# Designing a minibinder against a phasin domain-containing protein

The target was a phasin domain-containing protein from a Vulcanimicrobiota bacterium.

Target sequence: MSYIDLSNKAFELSLEATTTATNRMMDYMKSTFDVVAKPYAATTPDAIVRENFDRTGSLVQLRDKYLHETAAHVTQVAHTGMDHAKALQETAQRGLAGMSDVFVSNLNYVKEATGNQIDGFTKHVETASKTAK

Starting binder sequence: MKKMSLDEMERRIEALKRKAEEMIERNRRSGHSSPKFEKLIRNIKEALDWLAEAVKELKKNPNPAAIRFAGDILKFLEEFLAILDQ

Structure prediction before any mutation:
Amino acid sequence: MSYIDLSNKAFELSLEATTTATNRMMDYMKSTFDVVAKPYAATTPDAIVRENFDRTGSLVQLRDKYLHETAAHVTQVAHTGMDHAKALQETAQRGLAGMSDVFVSNLNYVKEATGNQIDGFTKHVETASKTAK
Amino acid sequence: MKKMSLDEMERRIEALKRKAEEMIERNRRSGHSSPKFEKLIRNIKEALDWLAEAVKELKKNPNPAAIRFAGDILKFLEEFLAILDQ
Repeated sequence: MSYIDLSNKAFELSLEATTTATNRMMDYMKSTFDVVAKPYAATTPDAIVRENFDRTGSLVQLRDKYLHETAAHVTQVAHTGMDHAKALQETAQRGLAGMSDVFVSNLNYVKEATGNQIDGFTKHVETASKTAK
Repeated sequence: MKKMSLDEMERRIEALKRKAEEMIERNRRSGHSSPKFEKLIRNIKEALDWLAEAVKELKKNPNPAAIRFAGDILKFLEEFLAILDQ
């Protein structure tokens, strides 16, 4: 196998690995968005707290799945050859950093949503009381 | 961080989809077109289509946390395409 043939193969494997990693990041972002964007079914403060506990659990499970699949993909690529491991390692490092930021932001969004739901409930009760006067 | 309106998100999503098509066309004209590169960019376009539908739904049923997150996803996709355009 010539040097040119080896270089072309390494480039193609790097693009394939990047595409796979990108799709995994997209799936993580879409699934996480679905958790954050889901309308609350709960109408009482304690039910809202329980629903947000469940959503936090879902976010942790999604992060753990993303981390596990990323580690498995890096391991798989390392077994297929050294030529493209560097590119995947760089892609994986960027993905892990970016998705850690997404995880923290989503925990904060859930915390904000809990407060907003409780505040909205309080204001709804207050508005109904004023209207009854 | 500055909040982005849903209308601004829609405009930026469409602009990013046009940028993605330009990148695909440039790759095809290059003489060394890469089907794998085109597949990567098309996967990003599919994510933009999904985000456009998410923004459309948020216009009907606003959720401040989800609106902020949609903006974060858009900014991430903009940055990612910019890196790939190098």

Every structure and outcome here came from modelling interfaces and comparing them, and nothing was measured.

## Step 1: A70V

We began with A70V, which was predicted to diminish binding sharply. Ala70, on the binder's third helix, had only grazed the target's Phe33, and with valine there the complex could not be modelled reliably. Valine branches close to the backbone, so it may have crowded a tight spot. The starting design remained the incumbent, our best so far.

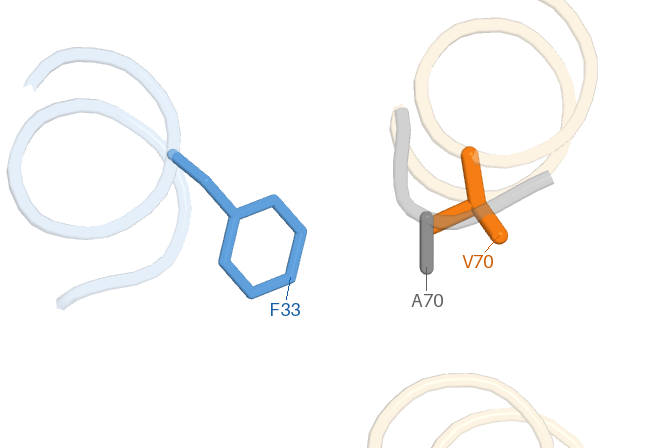
A70V beside the target's Phe33, with the old side chain in gray, the new one in orange and target residues in blue. The close-ups each come from a single predicted structure, whose polar contacts are dashed; the text counts only contacts that most of the models share.

## Step 2: L58S

Next came L58S, a predicted loss. Leu58, on the binder's second helix, had rested against that same target Phe33. The serine variant had no dependable placement on the target, so we can only infer the cause: a small, polar side chain makes a poor cover for an aromatic ring. The incumbent stayed.

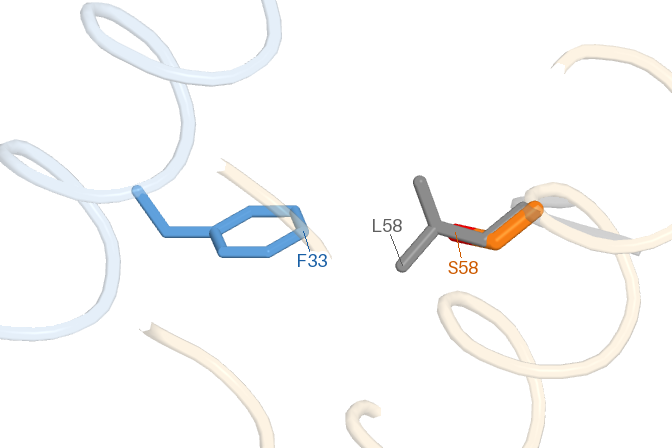
L58S near the target's Phe33, with the variant overlaid on the earlier design's pose.

## Step 3: L40M

L40M underperformed badly in silico and was dropped. Leu40, also on the second helix, had lain across the target's Thr18, Thr19 and Thr22. Methionine is hydrophobic too, yet the binder's position became uncertain. Perhaps leucine's compact, branched shape fitted those threonines in a way that a longer, more flexible chain could not.

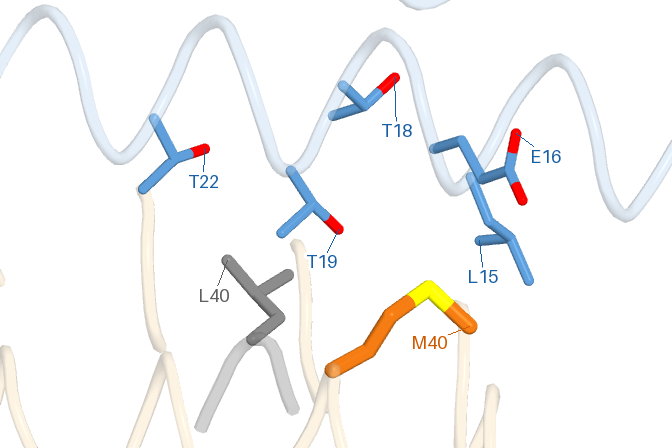
L40M with the target's Leu15, Glu16, Thr18, Thr19 and Thr22.

## Step 4: A65V

A65V was predicted to be neutral. Ala65, near the start of the binder's third helix, had touched the target's Tyr109. Valine kept that contact and also reached the target's Val36. So there seemed to be room here, but the added hydrophobic contact was not enough to displace the incumbent.

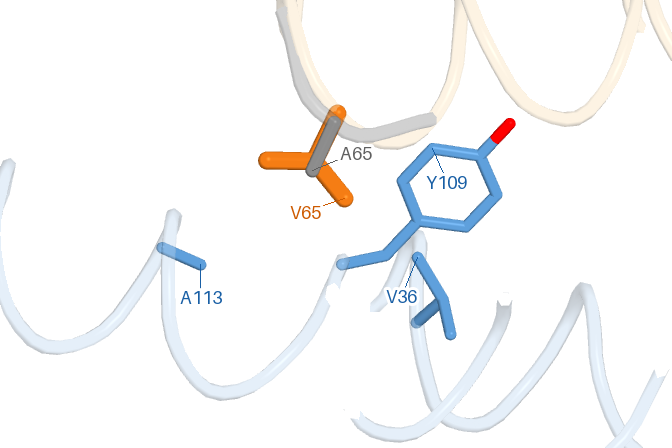
A65V with the target's Val36, Tyr109 and Ala113.

## Step 5: D72E

With D72E, predicted binding was about the same. The binder's Asp72 had hydrogen-bonded to the target's Tyr109, whereas the longer glutamate merely brushed the target's Val102. Binder Arg68 and Phe69 also left Tyr109, while binder Ile83 met the target's Arg94. Either these shifts balanced out or the Tyr109 contacts mattered little. We kept aspartate.

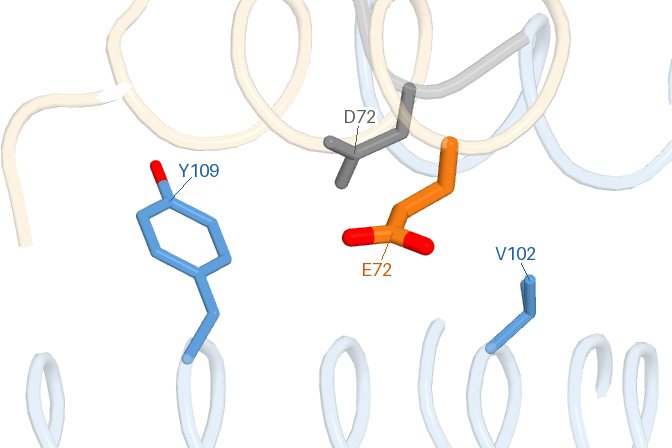
D72E with the target's Val102 and Tyr109.

## Step 6: W50F, N63L and A70G

Together, W50F, N63L and A70G gave a large predicted loss. The binder's Trp50 had leaned on the target's Lys30 and Phe33. Its loop residue Asn63 had skimmed the target's Val36 and Ala37, and its Ala70 had skimmed Phe33.

No trustworthy arrangement emerged for the variant. A smaller ring could have covered less surface, and glycine could have loosened the helix, but we cannot single out one edit. All three were discarded.

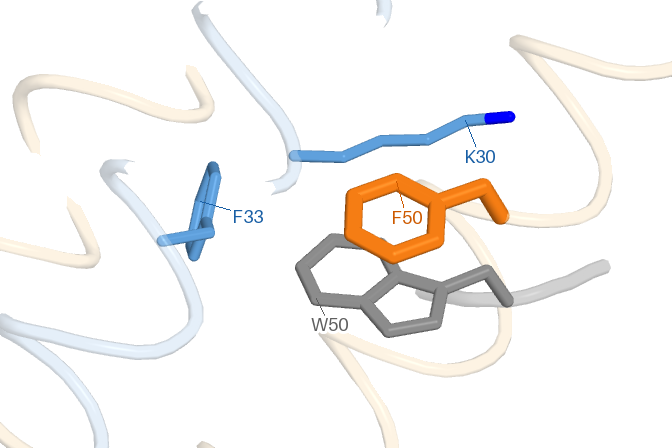
W50F beside the target's Lys30 and Phe33.

## Step 7: F80Y

F80Y was predicted to boost binding, and it became the incumbent. Phe80, on the binder's third helix, had sat against the target's Thr22. Tyrosine held that contact, added a hydrogen bond to Thr22 and reached the target's Met25.

Why might that help? Threonine offers both a methyl group and a hydroxyl, and tyrosine can answer both. Elsewhere, binder Ile83 met target Arg94, and binder Phe69 and Asp72 let go of target Tyr109, but those shifts had also accompanied the neutral D72E.

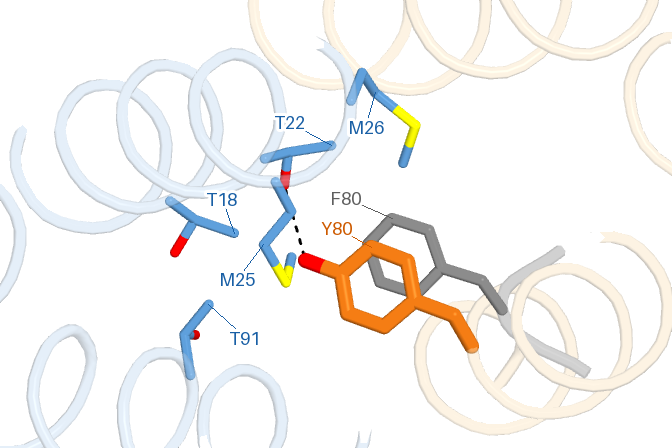
F80Y with the target's Thr18, Thr22, Met25, Met26 and Thr91.

## Step 8: S34A

S34A made no appreciable difference in silico. Ser34, in a binder loop, had hydrogen-bonded to the target's Glu12. Alanine gave that up and made only glancing contact with the target's Phe11 and Leu15. A hydrogen bond at the edge of an interface competes with water, which may be why this one seemed dispensable. Serine stayed.

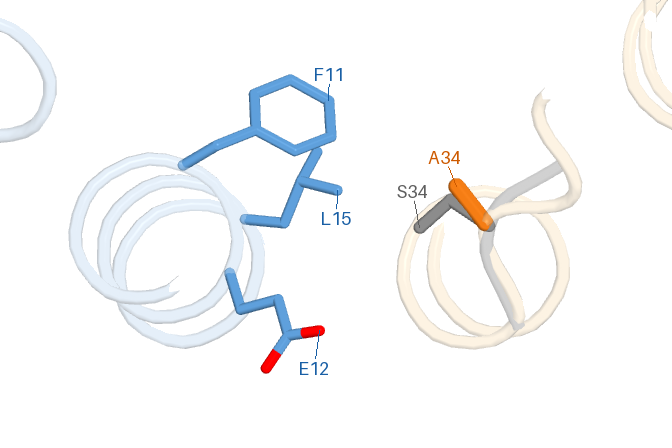
S34A with the target's Phe11, Glu12 and Leu15.

## Step 9: A65V, F69H and L77M

The combination of A65V, F69H and L77M outperformed the incumbent in silico, and all three edits were carried forward.

Where Ala65 had touched only the target's Tyr109, valine also reached its Val36 and Asn106. Histidine kept Phe69's contacts with the target's Thr32, Phe33, Val36 and Val102, and added a hydrogen bond to Thr32. Leu77 had touched the target's Met26, but methionine found no consistent partner. The binder also gained two links to target Val36: a hydrogen bond from Asn63 to its backbone, and a contact from Ala66.

Histidine, a ring with polar atoms, plausibly suited that mixed surface, and A65V alone had earlier been neutral. Still, the credit belongs to the set.

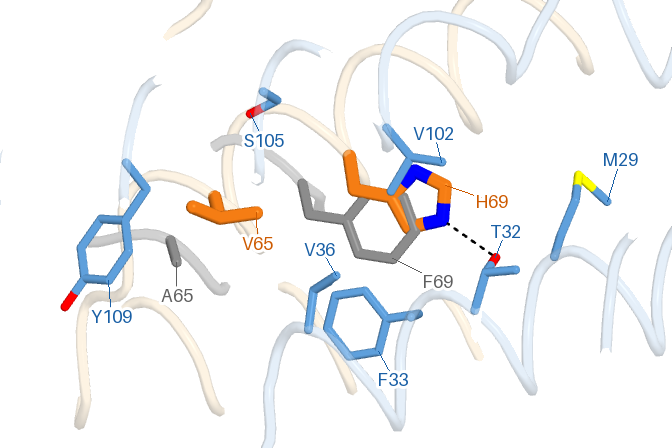
F69H and A65V with target residues including Thr32, Phe33, Val36, Val102 and Tyr109.

## Step 10: A47G, A66Y and H69S

A47G, A66Y and H69S were jointly predicted to be strongly deleterious. In the binder, Ala47 had touched target Met26, Ala66 had nestled against target Phe33, Val36 and Ala37, and His69 had supplied a ring and a hydrogen bond at target Thr32.

The variant's placement was too uncertain to interpret. Tyrosine may have been too bulky, while glycine and serine may have left gaps. We kept none of them.

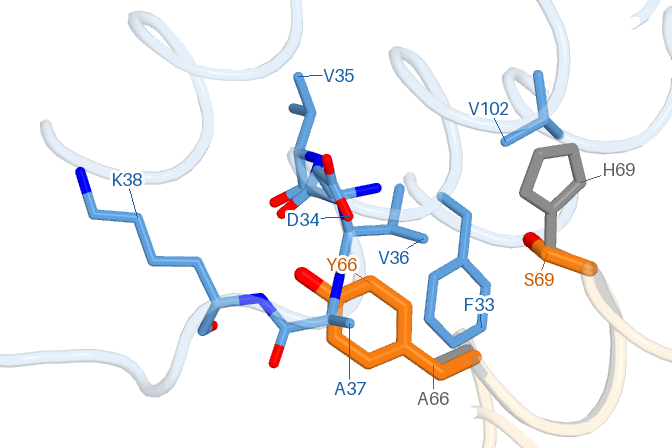
A66Y and H69S near target residues including Phe33, Val36, Ala37 and Val102, with the variant overlaid on the earlier design's pose.

## Step 11: K36R, L40T and H69Q

A steep predicted loss followed K36R, L40T and H69Q, and the incumbent stood. The binder's Lys36 had rested on the target's Glu12 and Leu15, and arginine formed salt bridges with Glu12 and Glu16. Thr40 hydrogen-bonded to target Thr19 but lost leucine's contact with Thr22. Gln69 still bonded to target Thr32 and added a bond to the backbone of Met29, but its other contacts shrank to Phe33. Binder Ala66 also left target Val36.

Notice the trade: polar interactions came in and close packing went out. That may explain the result, though no edit was isolated.

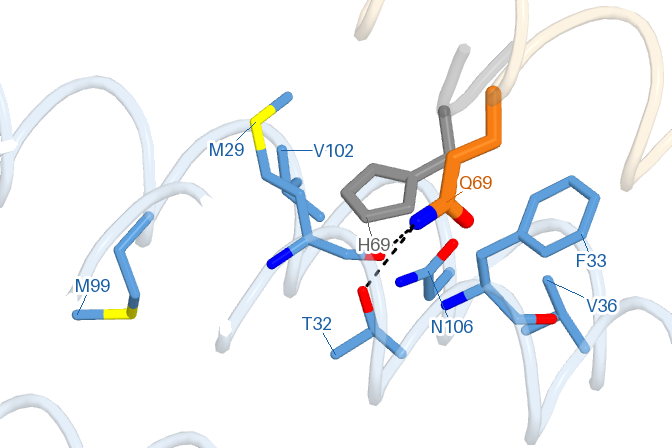
H69Q with target residues including Met29, Thr32, Phe33, Val36 and Val102.

## Step 12: A66M, A70Y and I83V

A66M, A70Y and I83V fell far short of the incumbent in silico and were set aside. The binder's Ala66 and Ala70 had both faced target Phe33, and its Ile83 had touched target Arg94. No credible complex was obtained. Enlarging both alanines may have pushed the helices apart, although we cannot exclude a cost from shortening Ile83.

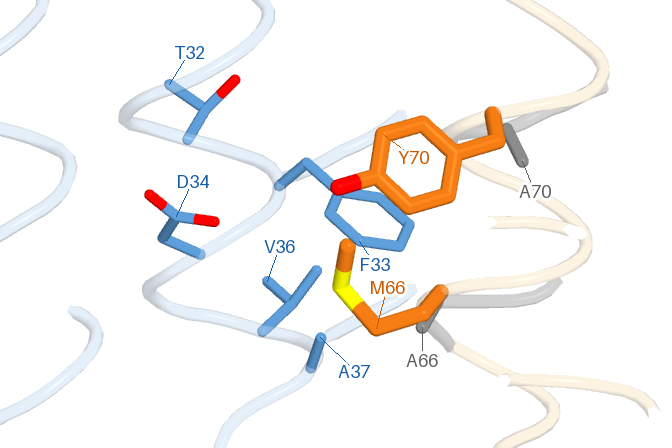
A66M and A70Y near target residues including Phe33, Val36 and Ala37, with the variant overlaid on the earlier design's pose.

## Step 13: I73Q

I73Q was predicted to diminish binding severely, so isoleucine stayed. Ile73, midway along the binder's third helix, had pressed against the target's Met29. Glutamine preserved the contact and added a hydrogen bond to that residue's backbone, and binder Met77 now touched it too. The contacts alone do not explain the drop. One possibility is the cost of burying a polar amide among hydrophobic neighbours.

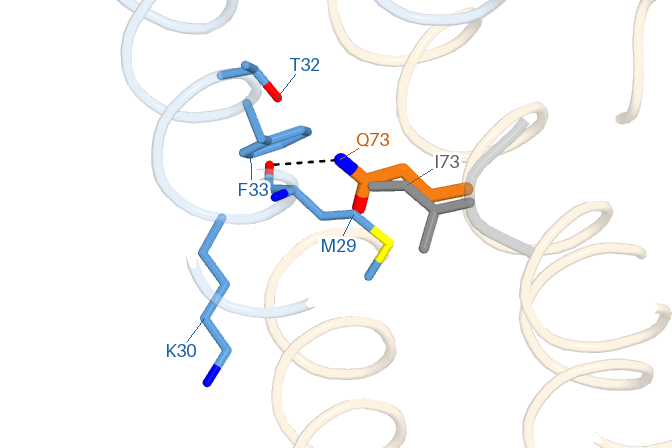
I73Q with the target's Met29, Lys30, Thr32 and Phe33.

## Step 14: W50N

W50N brought a large predicted loss and was rejected. Tryptophan had spanned the target's Lys30 and Phe33, while asparagine made no lasting contact with the target. Farther off, binder Arg68 met target Ser105, and binder Lys36 left target Glu12. The simplest reading is that a broad ring was needed to cover the lysine's hydrocarbon stem and the neighbouring phenylalanine.

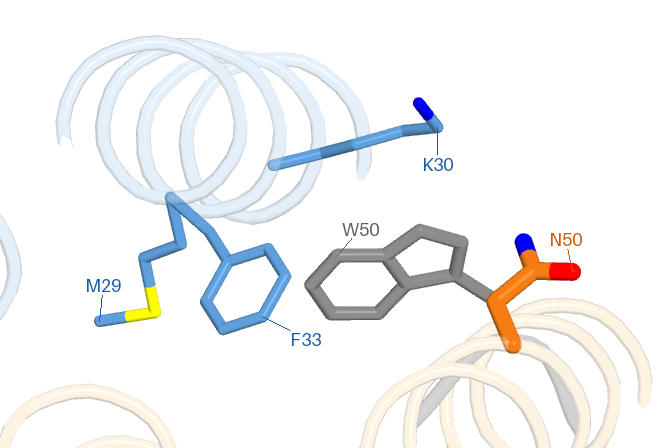
W50N with the target's Met29, Lys30 and Phe33.

## Step 15: D72Y

D72Y underperformed in silico. In the incumbent, the binder's Asp72 lay near the target's Asp101, two negative charges side by side. Tyrosine removed that pairing, hydrogen-bonded to Asp101 and touched the target's Val102. Binder Arg68 gained a hydrogen bond to target Ser105, while binder Lys36 lost its contact with target Glu12. Most of that sounds favorable, so the contacts leave this outcome unexplained. Aspartate was retained.

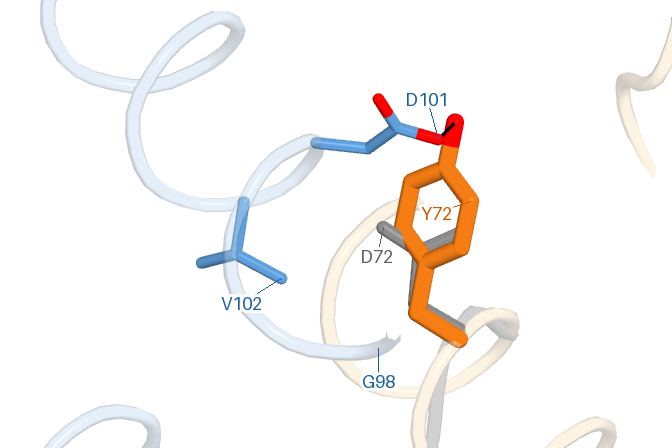
D72Y with the target's Gly98, Asp101 and Val102.

## Step 16: Y80F

Y80F, which undid step 7, was predicted to be highly deleterious. Phenylalanine still touched the target's Thr22 and Met25, but the hydrogen bond to Thr22 and the contact with Thr91 were gone. Binder Ala66 left target Val36, and new contacts from binder Ile73 to target Phe33 and binder Phe76 to target Met99 evidently did not compensate.

The predictions had thus favored this hydroxyl in two backgrounds, which suggests that its hydrogen bond mattered. Tyrosine stayed.

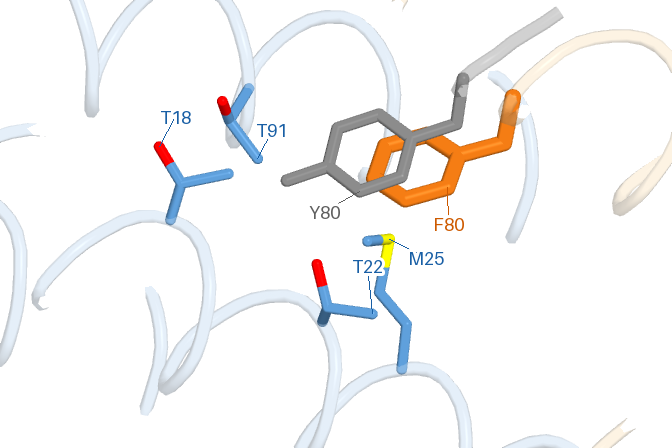
Y80F with the target's Thr18, Thr22, Met25 and Thr91.

## Step 17: A47F

A47F yielded a predicted gain and became the incumbent. Ala47, on the binder's second helix, had reached only the target's Met26. Phenylalanine extended across Met26, Met29 and Lys30. Flexible methionines mould well around aromatic rings, so the larger side chain probably filled hydrophobic space that alanine had left open.

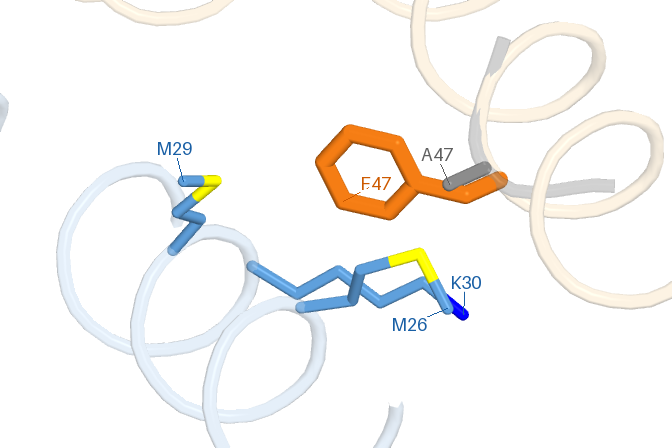
A47F with the target's Met26, Met29 and Lys30.

## What this target wants from a binder

The best design carried A47F, A65V, F69H, L77M and F80Y. It far outperformed the starting design in silico, and its interface was predicted with confidence.

Final binder sequence: MKKMSLDEMERRIEALKRKAEEMIERNRRSGHSSPKFEKLIRNIKEFLDWLAEAVKELKKNPNPVAIRHAGDILKFMEEYLAILDQ

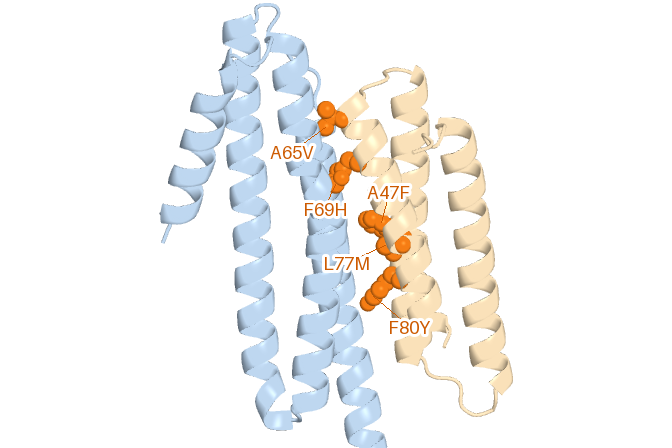
The whole final complex, with the target in pale blue, the binder in pale orange and the side chains that differ from the start as orange spheres.

The predictions favor two binder helices covering the target's largely hydrophobic stretch from Thr22 to Ala37. On the binder's second helix, that means leucine at 40 against target Thr19 and Thr22, phenylalanine at 47 over Met26 and Met29, tryptophan at 50 over Lys30 and Phe33, and leucine at 58 beside Phe33.

On the third helix, they favor hydrophobic isoleucine at 73 against target Met29, and rings that can hydrogen-bond to target threonines: tyrosine at 80 for Thr22 and, less certainly, histidine at 69 for Thr32. Valine at 65 and methionine at 77 arrived with that histidine and showed no benefit of their own that could be separated from it.

Alanine looks safest at binder positions 66 and 70, though 66 was changed only in combinations. The predictions argue against polar replacements at 50, 58 and 73, methionine at 40 and tyrosine at 72. Above all, they discourage giving up hydrophobic packing to gain a polar contact: the hydrogen bonds that accompanied predicted gains were added with the ring's packing kept in place.